Student: The target is an FeS-binding protein from Chloroflexota: MSFLYGGPMSTHQLVRLTYPSNLLRVPVINQLIKEFDITVNILRAQIDAQNGWIDIELSGNMHIVEEAIQWLQNQGVKVEFIKE

The starting antibody Fv, numbered sequentially along each chain, is: VH: EVQLLESGGGLVQPGGSLRLSCAASGFTVSSYAMSWVRQAPGKGLEWVSSIFRIGGLTYYADSVKGRFTISRDNSKNTLYLQMNSLRAEDTAVYYCAREPHYGPGGKESDPVWGQGTTVTVSS VL: QAVLTQPASLSASPGASASLTCTLRSGINVGRSRIYWYQQKPGSPPQYLLRYKSDSRKQQGSGVPSRFSGSKDASANAGILLISGLQSEDEADYYCMIAYNDGMVFGGGTKLTVL

The predicted pose of the binder on its target:
């Protein structure tokens, strides 16, 4: 089993998810974890009545991570890749 | 309309090199994860390598690591597989594939496969 | 110790059903795996049939008849491709595939004969 950070076999992408207002009360992270066999580590977030963003690290097989990011974008979530 | 066309296969001696090409039409290669998959005569499918949309990251099967290099040329809309230090066990039909992706409406696109190009490694 | 194990061959009659299994190695949980299925006819590249993770997380390939369906047998740690109403054109090799380690892995394939 790879660690959440830094197993030599881990692939991970650090991203900021920005929610459109219609998704602020949708359990997007729960859906993501159910759909994809990846590890999600939540680093920071700010969510209020009109705005929401969350910084997460997606770790796992790159085929799955890339599909997960595509799936988030299709949900209407803005995905920005972050440098640490 | 979406098509992949492999070329560059042939007969080569052990230790030799070949470069396979996969010309894509109907889509932009850099917008998708792309793969090479091979099939030895009378055998099943074996994943060889992938190049991803995100960061252009590349991954290889253990059997080809250090010998094969996947790349793409976006100006030619073409995927490549550079194969060095070829061995008899590399003999196979090599398929180029566009990997599935999530499209509009939450549906996964179908993967697209080329017709294959044959590599024979023999003395 | 193959990662995915499929029976080498299976025969079934026209109009019947065939159940093709893809057994995952001990240590890989079929419940967490998204299983892709491909059909390959002689002289042709593989064609995508469907993917299955759960009844709520599944997708049929474009133009693939509904008589092809996916499921899982958790007690056997296996994915299943069910083909009902077998037709002669279903005679083909069938491969399962999962994401594994740094890449993907295919099963050894099952040759389905329709007699």
């Amino acid at each position: 089993m790879s660690f959440l950070y830094g197993g030599p076999m881990s692939t991970h992408q650090l991203v900021r998810l920005t929610y459109p207002s219609n998704l602020l009360r949708v359990p997007v992270i729960n859906q993501l974890i159910k759909e994809f066999d990846i590890t999600v580590n939540i680093l920071r977030a700010q969510i209020d009545a009109q705005n929401g963003w969350i910084d997460i690290e997606l770790s796992g097989n790159m085929h799955i991570v890339e599909e997960a990011i595509q799936w988030l974008q299709n949900q209407g979530v803005k995905v920005e890749f972050i440098k640490e | 309309e979406v098509q992949l066309l492999e070329s560059g296969g042939g007969l080569v001696q052990p230790g030799g090199s070949l470069r396979l090409s996969c010309a894509a039409s109907g889509f932009t290669v850099s917008s998708y994860a792309m793969s090479w998959v091979r099939q030895a005569p009378g055998k099943g499918l074996e994943w060889v390598s992938s190049i991803f949309r995100i960061g252009g990251l590349t991954y290889y099967a253990d059997s080809v690591k250090g010998r094969f290099t996947i790349s793409r040329d976006n100006s030619k809309n073409t995927l490549y597989l550079q194969m060095n230090s070829l061995r008899a066990e590399d003999t196979a039909v090599y398929y180029c594939a566009r990997e599935p992706h999530y499209g509009p409406g939450g549906k996964e696109s179908d993967p697209v496969w080329g017709q294959g190009t044959t590599v024979t490694v023999s003395s | 110790q193959a990662v995915l194990t499929q029976p080498a061959s299976l025969s079934a009659s026209p109009g019947a059903s065939a159940s093709l299994t893809c057994t995952l190695r001990s240590g890989i949980n079929v419940g967490r795996s998204r299983i892709y299925w491909y059909q390959q006819k002689p002289g042709s590249p593989p064609q995508y049939l469907l993917r299955y993770k759960s009844d709520s997380r599944k997708q049929q390939g474009s133009g693939v008849p509904s008589r092809f369906s996916g499921s899982k047998d958790a007690s056997a740690n296996a994915g299943i491709l069910l083909i009902s109403g077998l037709q002669s054109e279903d005679e083909a090799d069938y491969y399962c595939m999962i994401a594994y380690n740094d890449g993907m892995v295919f099963g050894g394939g099952t040759k389905l004969t329709v007699l």

All structures and outcomes here are computed predictions, untested by experiment.

The first design is heavy-chain S50->G, at a serine that grazes target H63. What happens?

Tutor: It is predicted to be very harmful. No reliable pose emerges, but glycine may loosen the support beside H63.

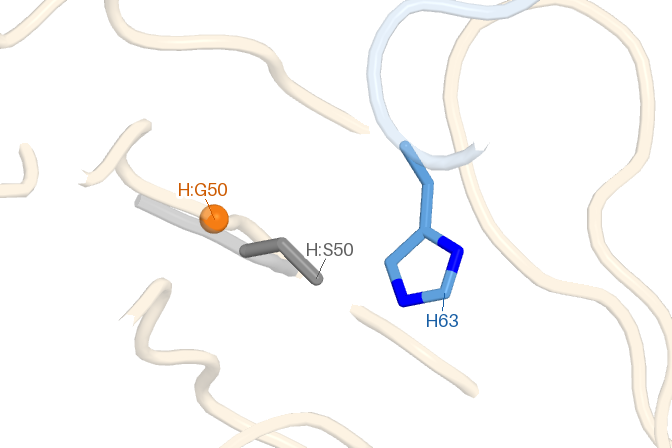
Heavy-chain S50->G near target H63, with the old side chain gray, the new orange and the target blue. Each close-up shows one of several predicted models, with close polar atoms joined by dashes; a bond that most other predictions lack is treated as absent in the text.

Student: What about heavy-chain G106->D / light-chain R34->F? The glycine brushes target N74, and the arginine forms a salt bridge with target E67.

Tutor: The pair is predicted to be harmless but no better, so the start remains the current lead. Neither new residue holds a contact. Heavy-chain R53 gains a salt bridge to target E66, which may compensate.

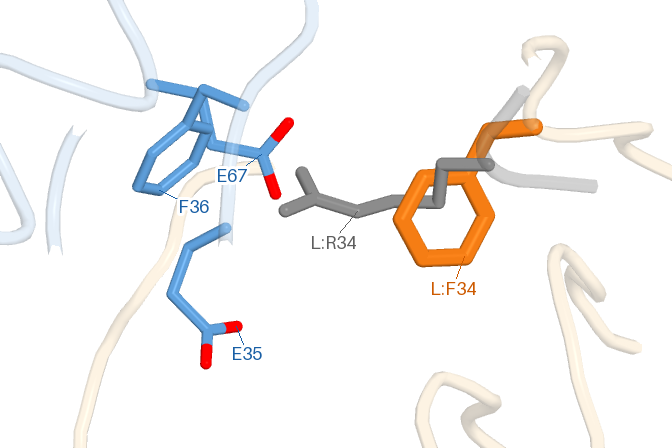
Light-chain R34->F with target E35, F36 and E67.

Student: And heavy-chain A33->K, where alanine lightly touches target E66?

Tutor: This is predicted to be severely harmful. There is no dependable pose; perhaps lysine is too long to fit, despite the acid nearby.

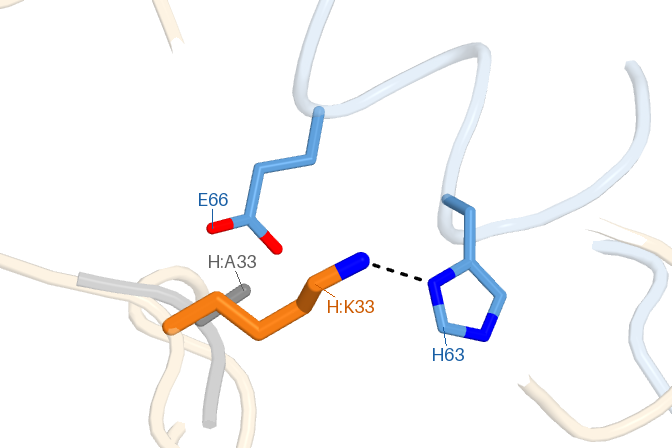
Heavy-chain A33->K with target H63 and E66.

Student: Next is heavy-chain I54->S / light-chain R32->H. The isoleucine rests against target M62, E66, I69 and F81, and the arginine pairs with target D37.

Tutor: Together they are predicted to be harmful, and the pose is uncertain. Losing either hydrophobic packing or the salt bridge could be responsible.

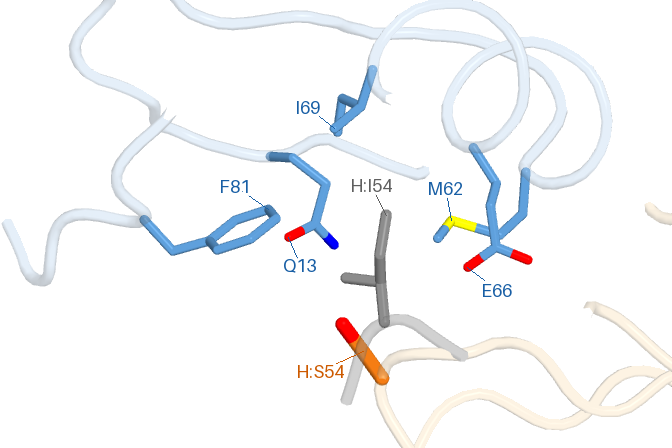
Heavy-chain I54->S, laid onto the earlier pose, with target M62, E66, I69 and F81.

Student: What does heavy-chain G106->D do alone, at the glycine beside target N74?

Tutor: It is predicted to be harmless, leaving the current lead in place. Aspartate finds no steady partner. Since the earlier pair fares similarly, light-chain R34 seems replaceable in this setting.

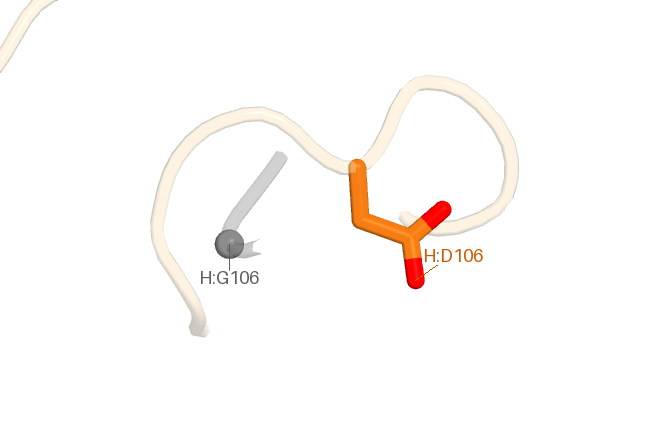
Heavy-chain G106->D, with no target residue close enough to draw.

Student: Consider heavy-chain Y102->G. Tyrosine hydrogen-bonds to target E35, lies against F36, E67, Q70 and W71, and bonds through its backbone to Q70 and N74.

Tutor: The mutation is predicted to be helpful, and this design becomes the current lead. Glycine keeps only the Q70 bond, but heavy-chain R53, H101 and K107 gain contacts with target E66, E67 and Q70, respectively. A more flexible loop may let its neighbors settle closer.

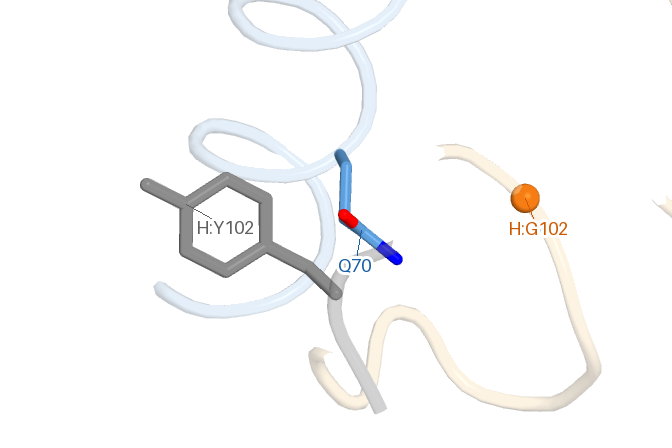
Heavy-chain Y102->G with target Q70.

Student: From there, what about heavy-chain G102->S, at that backbone bond to target Q70?

Tutor: Serine is predicted to be harmful. It only skims target E66 and Q70, and heavy-chain R53 loses its salt bridge. It may sacrifice glycine's freedom without supplying tyrosine's packing.

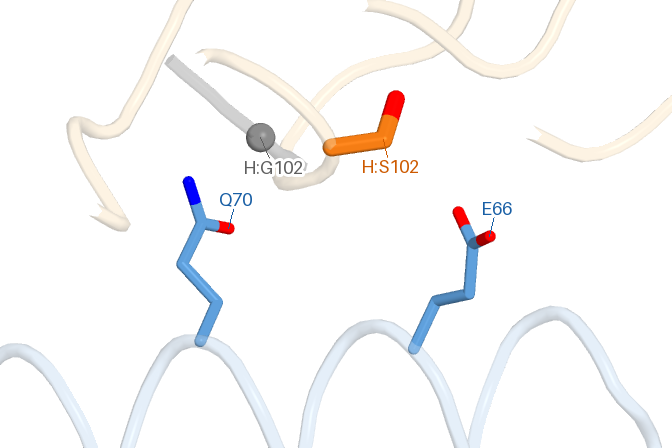
Heavy-chain G102->S with target E66 and Q70.

Student: How does heavy-chain K107->A fare? The lysine's backbone also bonds to target Q70.

Tutor: It is predicted to be harmful. The bond disappears, suggesting that the side chain helps position the backbone.

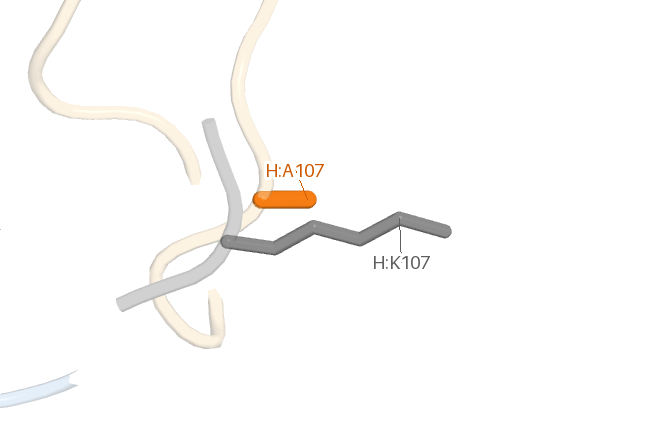
Heavy-chain K107->A, with no target residue in range.

Student: And heavy-chain F52->T, where the ring sits against target M62, H63 and E66?

Tutor: That swap is predicted to be harmful. Threonine loses H63, and heavy-chain I54 loses packing against M62 and E66, though other neighbors gain some. The ring probably fills this patch better.

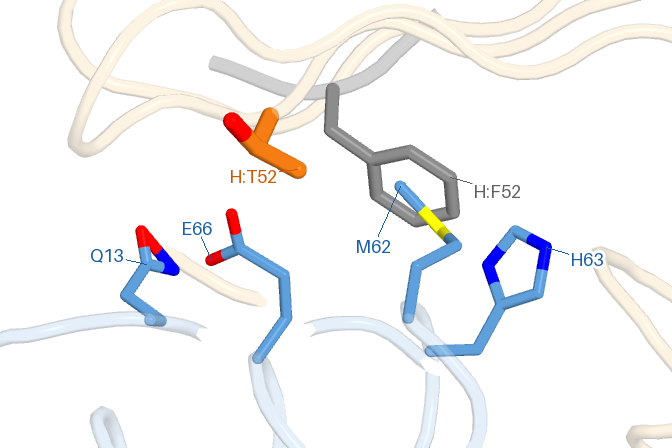
Heavy-chain F52->T with target M62, H63 and E66.

Student: Next comes heavy-chain G106->K / light-chain R34->W. The glycine grazes target Q70, Q73 and N74, while the arginine pairs with target E67.

Tutor: The combination is predicted to be harmful. Lysine makes only glancing contacts, tryptophan holds none, and heavy-chain K107 loses its Q70 bond. Either mutation could be the cause.

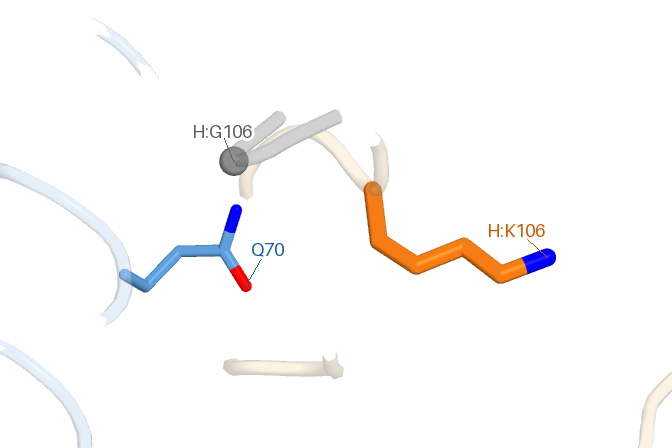
Heavy-chain G106->K with target Q70.

Student: What about heavy-chain K107->T, at the lysine whose backbone reaches target Q70?

Tutor: Threonine is predicted to be harmful. That bond goes, as with alanine, and so does the salt bridge from heavy-chain R53 to target E66. Lysine again seems to support the loop's shape.

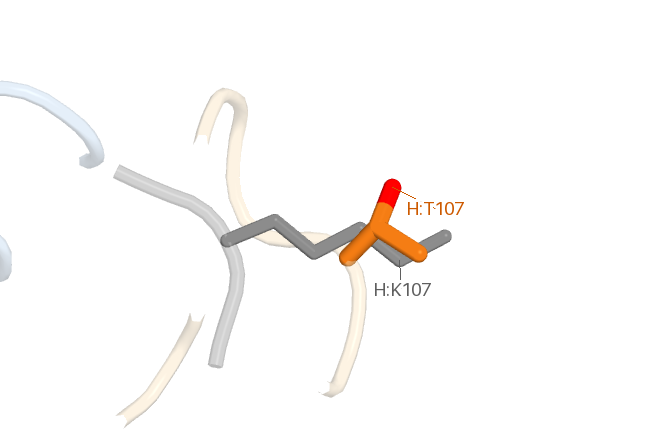
Heavy-chain K107->T, with no target residue near enough to show.

Student: Take heavy-chain G55->R / light-chain N101->G. The glycine has no steady contact, and the asparagine's backbone bonds to target N61.

Tutor: These mutations are predicted to be helpful, and both join the current lead. Arginine just reaches target Q13 and E84, while the new glycine keeps the N61 bond. Added reach or an easier backbone turn might help, but neither mutation appears alone.

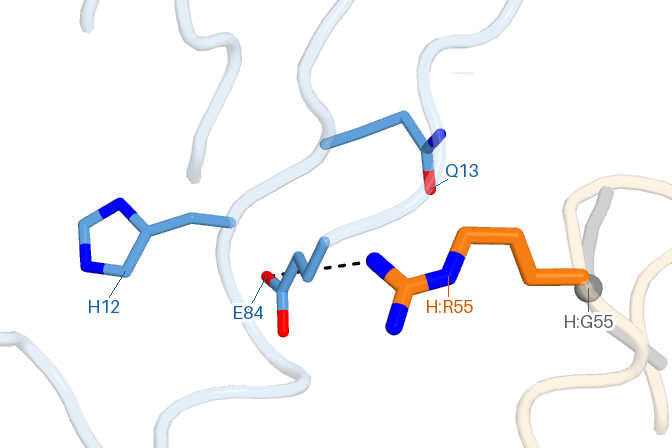
Heavy-chain G55->R with target H12, Q13 and E84.

Student: What does heavy-chain G102->Y do now? The glycine has its backbone bond to target Q70.

Tutor: Restoring tyrosine is predicted to be helpful, and it is carried forward. The pose shifts: tyrosine bonds to target E35, nestles against F36, E67 and W71, and makes backbone bonds to Q70 and N74. Heavy-chain R53 and Y59 gain bonds to target Q73 and S10, respectively. Since removing tyrosine helps the starting design, its value seems to depend on the two intervening mutations, though the contacts don't show why.

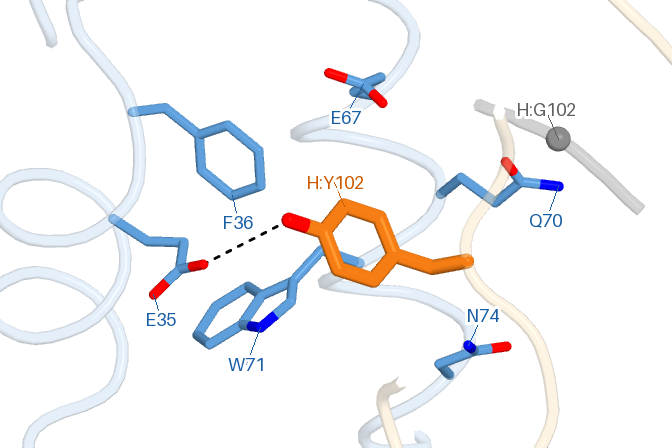
Heavy-chain G102->Y with target E35, F36, E67, Q70, W71 and N74.

Student: And heavy-chain Y32->R, where tyrosine brushes target E66?

Tutor: It is predicted to be very harmful. Arginine finds no lasting partner, while heavy-chain Y59 loses target S10 and heavy-chain Y102 loses its E35 bond. The tyrosine at 32 may brace the surrounding loops.

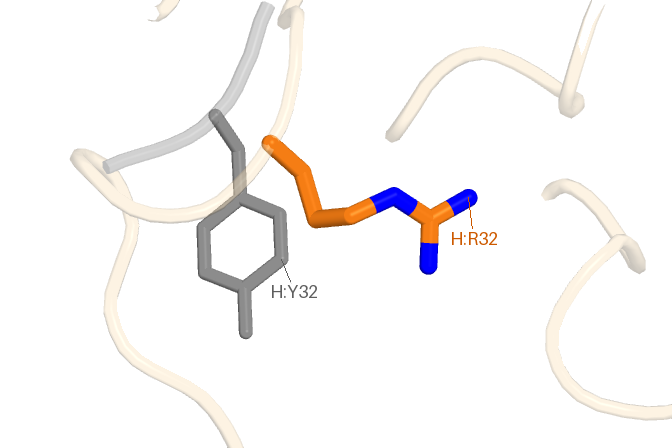
Heavy-chain Y32->R, with no target residue within drawing distance.

Student: How about light-chain A99->L? Alanine fits against target N61 and I64.

Tutor: Leucine is predicted to be harmful. It trades N61 for H63, heavy-chain Y59 loses target S10, and light-chain R34 loses a salt bridge to target E35. Its bulk may nudge the partners out of register.

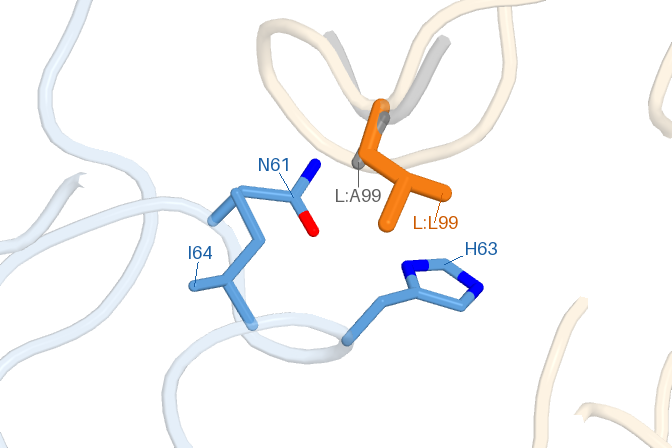
Light-chain A99->L with target N61, H63 and I64.

Student: What about light-chain G101->V / G103->T? Both glycines make backbone bonds to target N61.

Tutor: The pair is predicted to be strongly harmful. Threonine keeps its bond but valine does not, and heavy-chain S50 and R55 lose their bonds to target H63 and Q13. Branched side chains may distort this turn, though their separate effects are unknown.

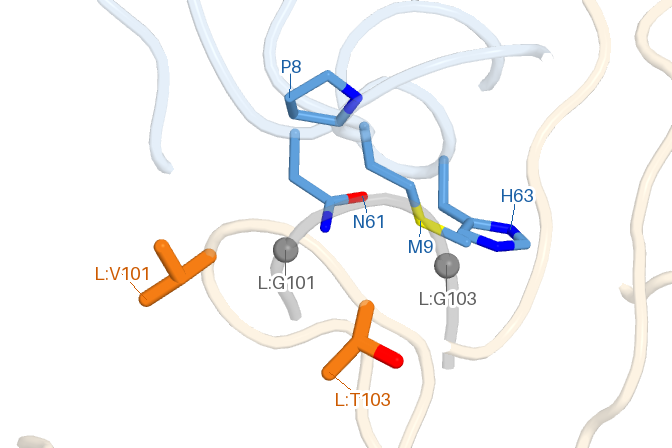
Light-chain G101->V / G103->T with target P8, M9, N61 and H63.

Student: Which design is best overall?

Tutor: The one differing from the start by heavy-chain G55->R / light-chain N101->G, with heavy-chain Y102 restored. Its predicted interface is far better than the start's and is modelled with moderate confidence. Its sequence is: VH: EVQLLESGGGLVQPGGSLRLSCAASGFTVSSYAMSWVRQAPGKGLEWVSSIFRIRGLTYYADSVKGRFTISRDNSKNTLYLQMNSLRAEDTAVYYCAREPHYGPGGKESDPVWGQGTTVTVSS VL: QAVLTQPASLSASPGASASLTCTLRSGINVGRSRIYWYQQKPGSPPQYLLRYKSDSRKQQGSGVPSRFSGSKDASANAGILLISGLQSEDEADYYCMIAYGDGMVFGGGTKLTVL

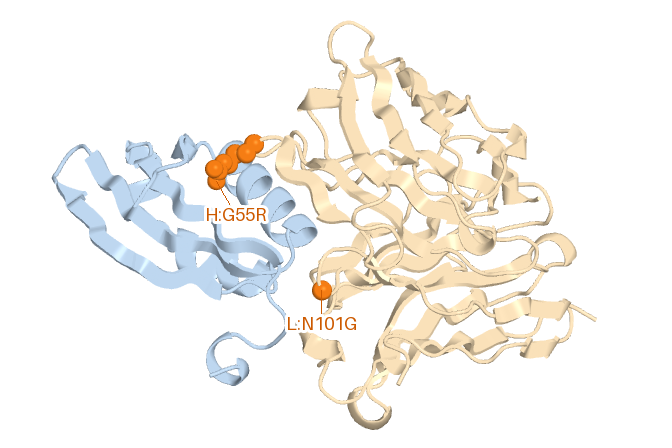
The final complex, with the target pale blue, the binder pale orange and side chains differing from the start as orange spheres.

Student: So what does this target want from a binder?

Tutor: The predictions favor hydrophobic side chains at heavy-chain F52 and I54, covering target M62, H63, I69 and F81, with heavy-chain S50 and E99 hydrogen-bonding to H63. In the best design, aromatic heavy-chain Y102 spans target E35, F36 and W71. Positive light-chain R32, R34 and R57 meet the target's acidic D37, E67 and E35, although R34 can be replaced in one setting.

They also favor heavy-chain R55 near target Q13 together with light-chain glycines at 101 and 103 beside target N61. They favor keeping heavy-chain Y32 and, at least alongside G102, heavy-chain K107. They disfavor bulk at heavy-chain 33 or light-chain 99, branching in that light-chain turn, and trimming heavy-chain S50 or F52. Even residues that scarcely meet the target can be costly to change.